Antibody variants against a DprA winged helix domain-containing protein

The starting design was an antibody Fv set against a largely helical surface of a DprA winged helix domain-containing protein from Nitrospirota. All structures and binding effects described here were computed, and none was measured.

Target sequence: MNIRQDERDDASMSNRRLLELLRERGPQTLDHLCAISELGWSQVLLAVDRLSRTREVVLHLIGPCEYHVSLTGADR

Starting design: VH: EVQLVQSGAEVKKPGASVKVSCKASGYSIYIAVFHWVRQAPGQGLEWIGGIGLLFGKIIYRRKFQGRVTMTADTSTSTVYMELSSLRSEDTAVYYCARGDPDYSQYWGQGTLVTVSS VL: DVQVTQSPSSLSASVGDRVTITCRSSQSFPSSNGIILISWYLHKPGKAPQLLIYENSNRASGVPDRFSGSGSGTDFTLTISSLQPEDFATYYCMQEGKKTITFGQGTKVEIK

Backbone model:
Amino acid sequence: MNIRQDERDDASMSNRRLLELLRERGPQTLDHLCAISELGWSQVLLAVDRLSRTREVVLHLIGPCEYHVSLTGADR
Amino acid sequence: EVQLVQSGAEVKKPGASVKVSCKASGYSIYIAVFHWVRQAPGQGLEWIGGIGLLFGKIIYRRKFQGRVTMTADTSTSTVYMELSSLRSEDTAVYYCARGDPDYSQYWGQGTLVTVSS
Amino acid sequence: DVQVTQSPSSLSASVGDRVTITCRSSQSFPSSNGIILISWYLHKPGKAPQLLIYENSNRASGVPDRFSGSGSGTDFTLTISSLQPEDFATYYCMQEGKKTITFGQGTKVEIK
């Protein structure tokens, strides 16, 4: 059985970078993630959406069109 | 399958405005990022700006800041680009492009905008 | 703004040739995050641009193996290992910065 090498999300350094930032700094607004990630703003938006679909991050609406991004909580 | 269908060609006079539409078929556009790119005759591709709908993020290239407005109507799955104070150098084919989280990319067919006196 | 400059501006080639196009960015890669934000596009008259390569070296879905991207620092290369009739087009490198996207001026690949 071949192990699939088709998880493009795992090959993308954008996902890894955002997870590292959230681990190091805690919850961040999307604007601040764009500012500190050294990624393009569109890459940040698409990566956050990917990570939210895999339940690696959670989005909280904190104002009009303003989101707080955090790591999904760990099991206890 | 996602398709992007743009509005038809436009002929405008200097100083006028043009609004180009880009209708996405398939599914909701609110999770995608849309870009507008143009190509003037004999020139290369030029990025104008982009809009991320879920998060309400809009970025314009500095050169176009103040003349361009990007909007969307999620009920019709349509994004718009309006360019005002048109000049002859704004004559170009204008493309919308959509980037999706799965790294897929979709382009509209292009809209020719001609600015002539 | 980040600037990208392509070379050559045009080239003539025959079917089966190996073609190399270079792109120089005013921003050095990899950045501090290790990510290379260079993409390559193909554009034919009357058609929309087509993404070939993203993040420097990843082929987009449906792009043939003959297309490859490489490079680091400020210098990046698109290689077509064996040119096919459908590959006669203009090629653009594209760089995504934090807020802006910048295309190179293009390289026209013509039939010899």
């Amino acid at each position: 059985m071949n192990i699939r090498q088709d998880e493009r999300d795992d090959a993308s350094m954008s996902n890894r970078r955002l997870l590292e930032l959230l681990r190091e700094r805690g919850p961040q607004t999307l604007d601040h993630l764009c500012a500190i990630s050294e990624l393009g703003w569109s890459q940040v938006l698409l990566a956050v959406d990917r990570l939210s679909r895999t339940r690696e991050v959670v989005l909280h609406l904190i104002g009009p069109c303003e989101y707080h991004v955090s790591l999904t909580g760990a099991d206890r | 399958e996602v398709q992007l269908v743009q509005s038809g060609a436009e002929v405008k006079k200097p100083g006028a405005s043009v609004k180009v539409s880009c209708k996405a078929s398939g599914y909701s556009i609110y999770i995608a990022v849309f870009h507008w790119v143009r190509q003037a005759p004999g020139q290369g591709l030029e990025w104008i700006g982009g809009i991320g709908l879920l998060f309400g993020k809009i970025i314009y290239r500095r050169k176009f800041q103040g003349r361009v407005t990007m909007t969307a109507d999620t009920s019709t799955s349509t994004v718009y680009m309006e360019l005002s104070s048109l000049r002859s150098e704004d004559t170009a084919v204008y493309y919308c492009a959509r980037g999706d989280p799965d790294y897929s990319q979709y382009w509209g067919q292009g809209t020719l905008v001609t600015v002539s006196s | 703004d980040v600037q990208v400059t392509q070379s050559p501006s045009s080239l003539s080639a025959s079917v089966g040739d190996r073609v190399t196009i270079t792109c120089r960015s005013s921003q050095s890669f990899p950045s501090s995050n290790g990510i290379i934000l260079i993409s390559w596009y193909l554009h034919k008259p009357g058609k929309a641009p087509q993404l070939l390569i993203y993040e420097n070296s990843n082929r987009a879905s449906g792009v043939p193996d003959r297309f490859s991207g490489s490079g680091s620092g400020t210098d990046f290369t698109l290689t077509i290992s064996s040119l096919q009739p459908e590959d006669f087009a203009t090629y653009y490198c594209m760089q995504e910065g934090k807020k802006t996207i910048t295309f190179g001026q293009g390289t026209k690949v013509e039939i010899k």

Residues are numbered sequentially along each chain. Heavy-chain Val33, Phe55, Lys57 and Ile59 covered a hydrophobic target patch around Trp41 and Leu45, while heavy-chain Pro101 and Tyr103 hydrogen-bonded to target Arg50. Light-chain Ile35 and Leu37 rested against target Leu39, and light-chain Glu96 bonded to target Ser42 and Gln43.

Heavy-chain D100G with light-chain E55A was predicted to impair binding. The aspartate had grazed target Leu46, and the glutamate target Ser12, Met13 and Ser14. The variant could not be placed reliably, which such faint contacts did not explain.

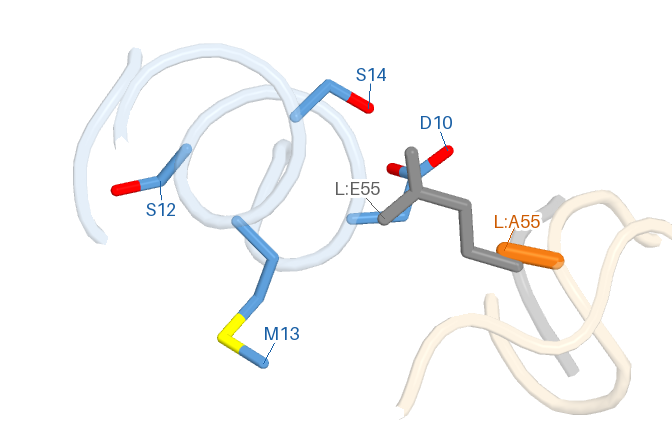
Light-chain E55A near target Ser12, Met13 and Ser14, with the old side chain gray, the new one orange and target residues blue. Only one of the repeated predictions is pictured each time, with dashes for its possible hydrogen bonds; the text goes by what most predictions agree on, which may be fewer bonds.

Heavy-chain Y103Q with light-chain N33I left predicted binding about unchanged. Glutamine lost the tyrosine's hydrogen bonds to target Ser12 and Arg50, and isoleucine found no lasting partner. New heavy-chain backbone bonds to target Asp49 and Arg53 may have compensated.

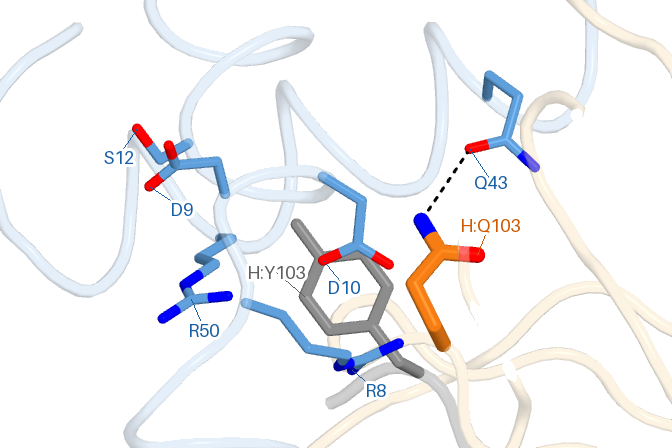
Heavy-chain Y103Q near target Arg8, Ser12, Gln43 and Arg50.

Heavy-chain G56D with light-chain G97Y came out ahead in the prediction and became the current lead. The aspartate, like the glycine, only brushed target Cys65, whereas the tyrosine settled against target Glu38. Its ring may have added useful contact surface, although neither replacement was tested alone.

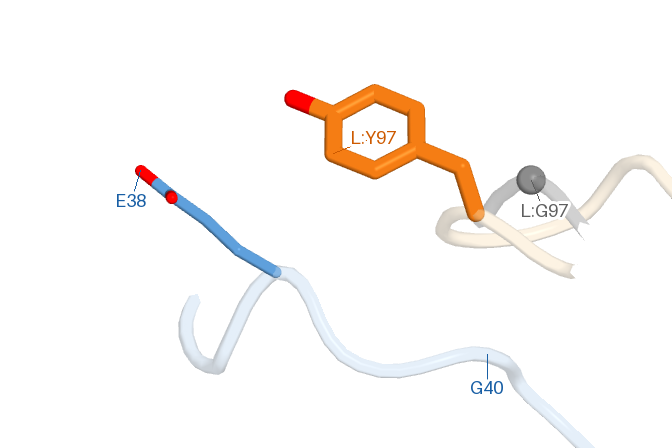
Light-chain G97Y near target Glu38 and Gly40.

With heavy-chain D102Q and light-chain S61I, predicted binding was greatly reduced, and no dependable complex emerged. The aspartate's backbone had bonded to target Arg8, which the serine also approached. A negative charge near that arginine may have been useful.

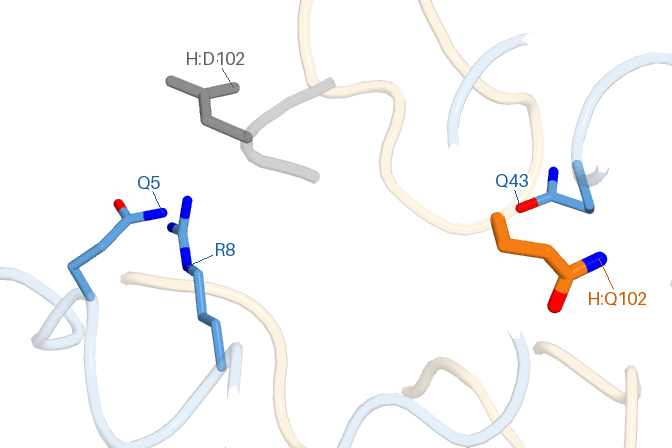
Heavy-chain D102Q near target Gln5 and Arg8, with the variant superimposed on the earlier pose.

Heavy-chain F55W and D102Q were predicted to impair binding severely, leaving the placement uncertain. Phenylalanine had nestled among target Leu30, Leu45, Leu59 and Tyr67. Tryptophan might have crowded them, but D102Q, shared with the preceding variant, could also account for the loss.

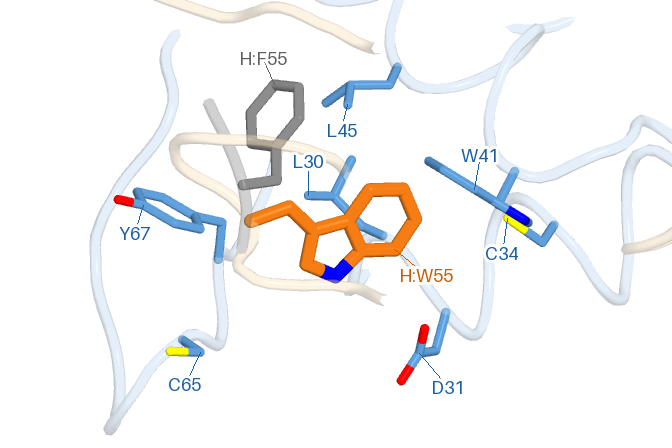
Heavy-chain F55W among target Leu30, Leu45 and Tyr67.

The variant with heavy-chain G50A and K57L fell far behind in the prediction and had no reliable orientation. The glycine had lain near target Trp41. The lysine had formed a salt bridge with target Asp31 and a hydrogen bond to the target Cys65 backbone, neither of which a leucine side chain can supply.

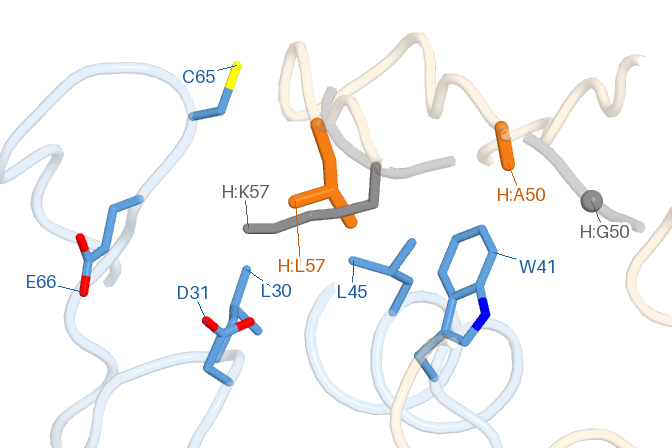
Heavy-chain K57L and G50A near target Asp31, Trp41 and Cys65.

Heavy-chain G52S with light-chain N33S was predicted to improve binding, and both were kept. The heavy-chain serine skimmed target Trp41 and Leu45, and the light-chain serine target Arg17 and Glu38. These marginal contacts explained little, so adjustments nearby may have mattered, such as heavy-chain Phe55 meeting target Asp49.

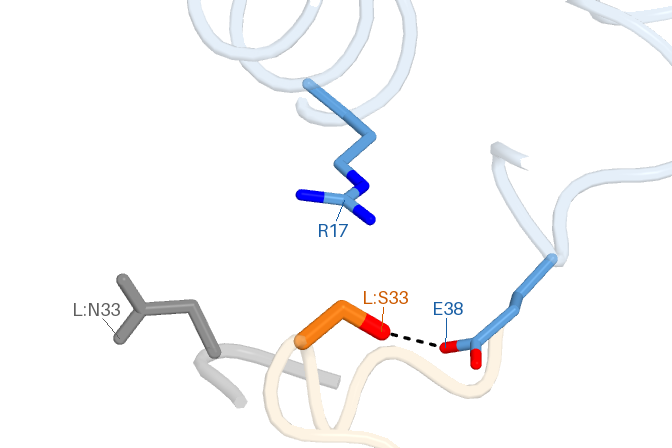
Light-chain N33S near target Arg17 and Glu38, with the old binder superimposed on the new pose.

Heavy-chain G50N with light-chain K98F sharply reduced predicted binding. Phenylalanine reached target Cys34 and Ala35, but the lysine's backbone bond to target Leu39 disappeared. Asparagine added little, and heavy-chain Val33 parted from target Trp41, suggesting a disturbed fit around that ring.

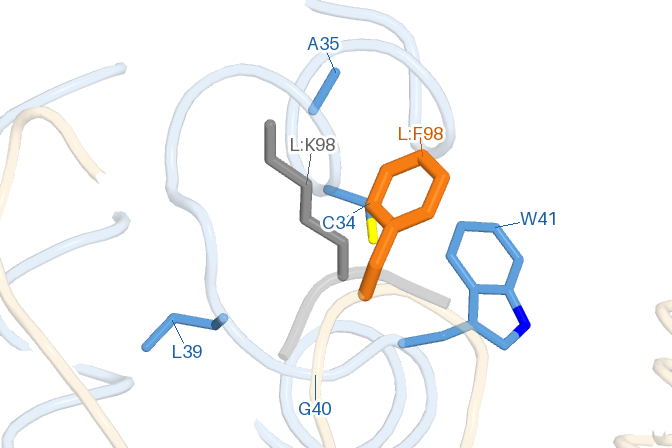
Light-chain K98F near target Cys34, Ala35, Leu39 and Trp41.

Predicted binding was essentially unchanged by heavy-chain V33I with light-chain S33N. The larger isoleucine kept valine's contacts and added target Leu45, while asparagine bonded to target Glu24. Losses elsewhere may have offset these gains, and the current lead stayed.

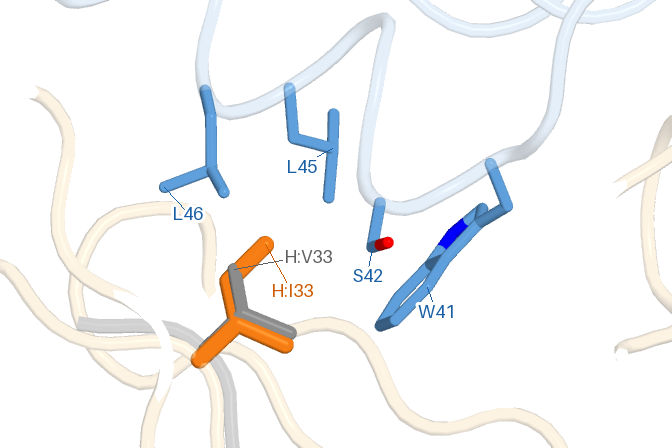
Heavy-chain V33I against target Trp41, Ser42, Leu45 and Leu46.

A variant carrying heavy-chain K57L and P101I was predicted to bind much more weakly. Leucine still lay against target Trp41 but lacked the polar links to Asp31 and Cys65, suggesting that hydrophobic contact alone was insufficient. Isoleucine kept the backbone bond to target Arg50 but exchanged proline's contacts with Leu46 and Asp49 for Arg53.

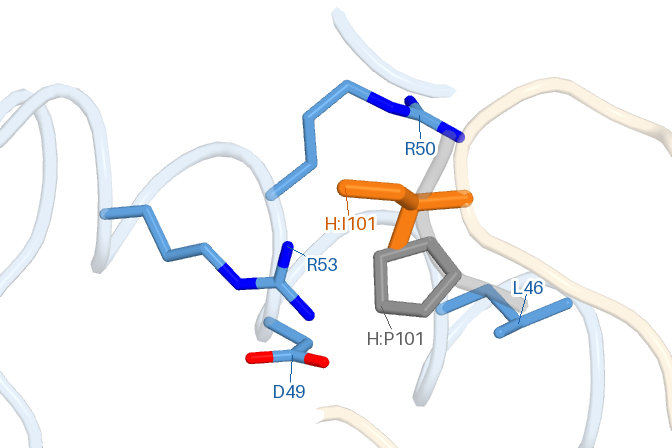
Heavy-chain P101I near target Leu46, Asp49, Arg50 and Arg53.

Light-chain S31D and N58H came out about level in the prediction and were not kept. Aspartate lost serine's slight contact with target Glu38, and histidine gained one with target Ala11. Both positions appeared peripheral.

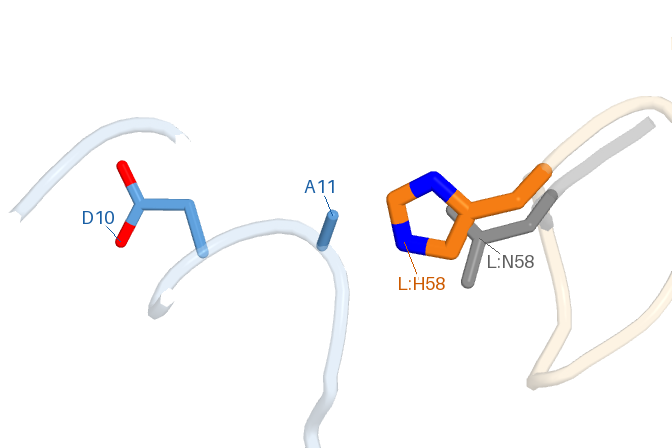
Light-chain N58H near target Asp10 and Ala11.

Heavy-chain P101Q and Y103H were predicted to impair binding. Glutamine retained the backbone bond to target Arg50 but gave up proline's nonpolar contact with Leu46. Histidine, perhaps too short, did not reproduce tyrosine's hydrogen bonds to target Ser12 and Arg50.

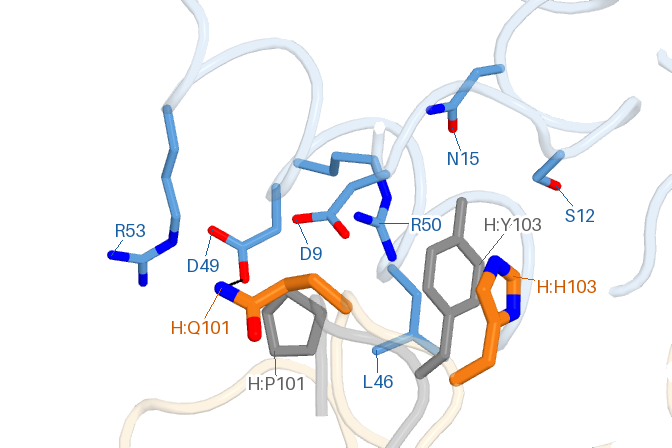
Heavy-chain P101Q and Y103H near target Ser12, Leu46 and Arg50.

With heavy-chain H35Y and Y103D, predicted binding was reduced. The new tyrosine bonded to target Ser42, and aspartate formed a salt bridge with target Arg50. These gains may not have repaid the loss of the original ring's packing and its bond to target Ser12.

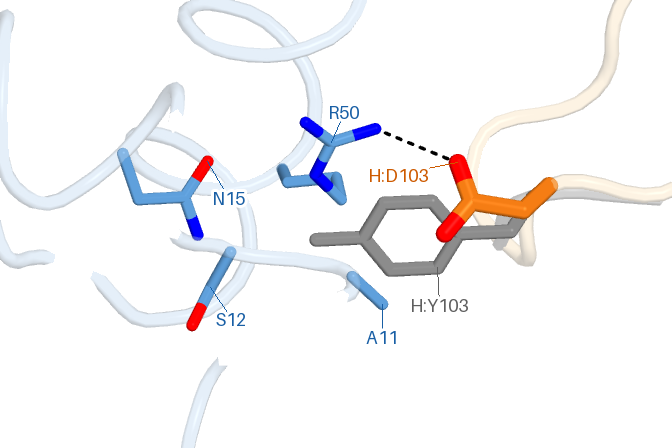
Heavy-chain Y103D near target Ser12 and Arg50.

Heavy-chain H35F and F55M came out far behind in the prediction, without a trustworthy arrangement. The first removed hydrogen-bonding capacity near target Ser42. The second put a flexible chain where a flat ring had met target Leu30, Leu45 and Tyr67. Either could have contributed.

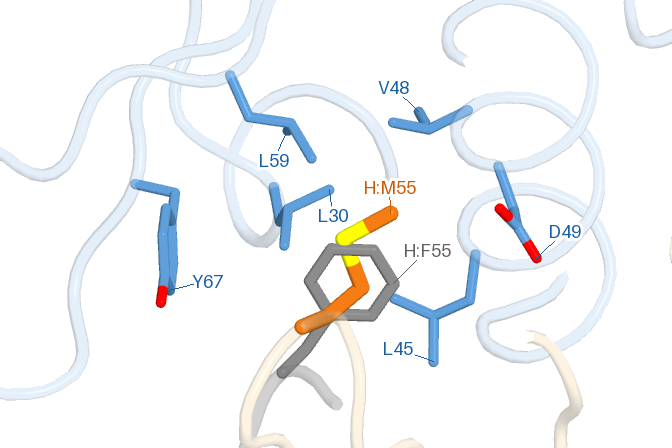
Heavy-chain F55M among target Leu30, Leu45, Asp49 and Tyr67.

Light-chain E55Y and Y97R were predicted to impair binding greatly. The new tyrosine engaged target Asp10, Ala11 and Gln43, abandoning glutamate's hydrogen bonds to Met13 and Ser14. Arginine lost the former ring's contact with target Glu38 and, despite its opposite charge, formed no salt bridge there.

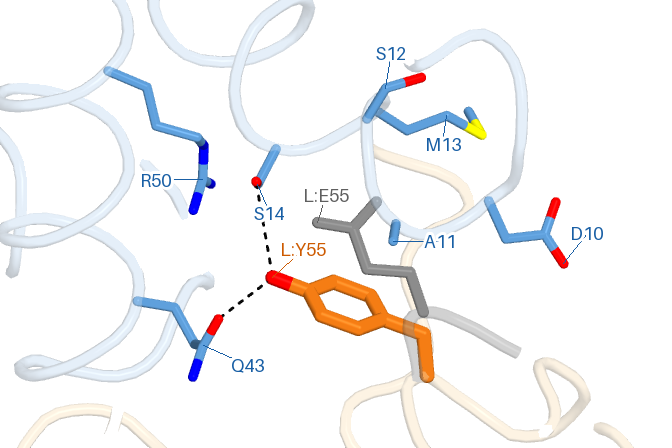
Light-chain E55Y near target Asp10, Met13, Ser14 and Gln43.

Predicted binding dropped steeply with heavy-chain D100P and light-chain S33T, and the binding geometry was unresolved. Both original residues had made only glancing contacts. Proline restricts the backbone and may have distorted the loop carrying heavy-chain Pro101 and Tyr103.

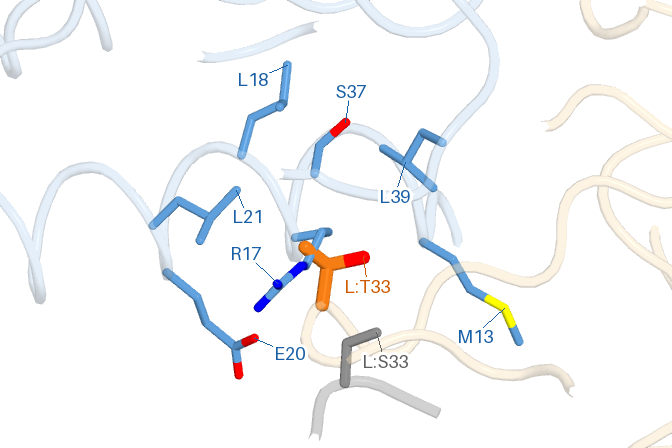
Light-chain S33T near target Arg17 and Leu39, with the variant superimposed on the earlier pose.

The variant with heavy-chain I31N and G99F was predicted to bind more tightly and became the current lead. Both positions remained in only faint contact around target Leu46. The benefit may have been indirect, since heavy-chain His35 gained a hydrogen bond to target Ser42, and heavy-chain Phe55 and Lys57 reached target Leu59 and Leu30, respectively.

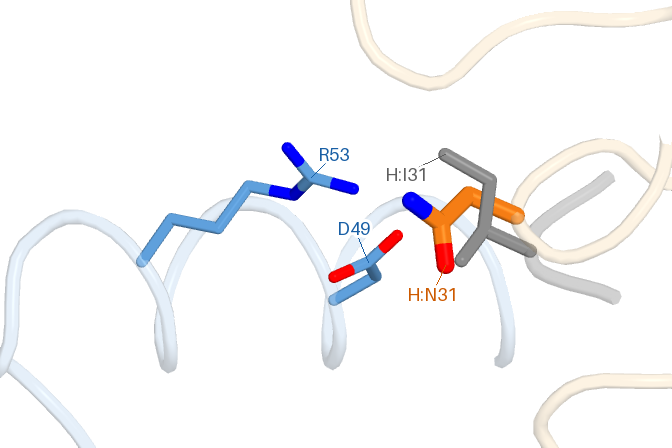
Heavy-chain I31N near target Asp49 and Arg53.

Heavy-chain D56L and Y103G came out behind in the prediction. Leucine preserved aspartate's contact with target Cys65. Glycine lost the tyrosine's interactions with target Arg8, Ser12 and Arg50, a plausible source of the decline.

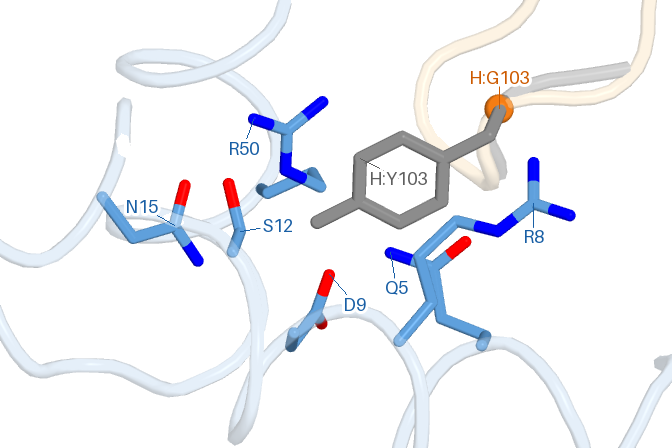
Heavy-chain Y103G near target Arg8, Ser12 and Arg50.

The best design overall carried heavy-chain I31N, G52S, G56D and G99F with light-chain N33S and G97Y. It was predicted to bind far more tightly than the start, through a confidently modelled interface.

Final design: VH: EVQLVQSGAEVKKPGASVKVSCKASGYSIYNAVFHWVRQAPGQGLEWIGGISLLFDKIIYRRKFQGRVTMTADTSTSTVYMELSSLRSEDTAVYYCARFDPDYSQYWGQGTLVTVSS VL: DVQVTQSPSSLSASVGDRVTITCRSSQSFPSSSGIILISWYLHKPGKAPQLLIYENSNRASGVPDRFSGSGSGTDFTLTISSLQPEDFATYYCMQEYKKTITFGQGTKVEIK

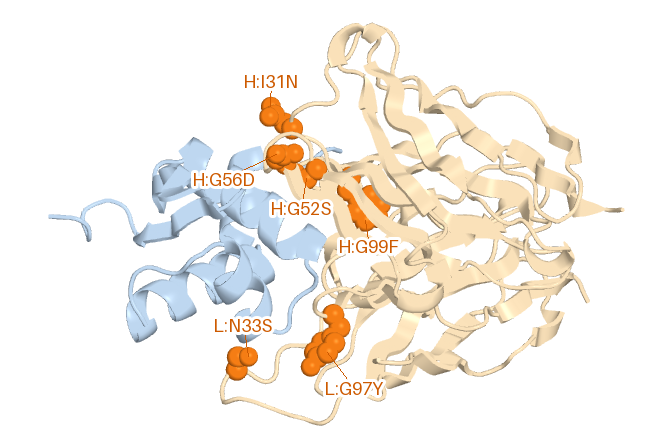
The final complex, with the target pale blue, the binder pale orange and side chains differing from the start as orange spheres.

Because replacements came in pairs, preferences at single positions remained inferences. On the heavy chain, the predictions favored Phe55 in the hydrophobic patch lined by target Leu30, Leu45 and Tyr67, and Lys57 both covering target Trp41 and pairing with target Asp31. They also favored heavy-chain valine or isoleucine at 33, His35 beside target Ser42, Pro101 against target Leu46, and Tyr103 linking target Ser12 and Arg50, although one variant tolerated glutamine there. On the light chain, they favored Glu55 bonding near target Ser14, an aromatic ring at 97 against target Glu38, and backbone bonds from Glu96 and Lys98 to the target stretch from Leu39 to Trp41. They disfavored variants that enlarged heavy-chain Gly50, replaced heavy-chain Phe55, Asp100 or Asp102, or removed the charge of heavy-chain Lys57 or light-chain Glu55.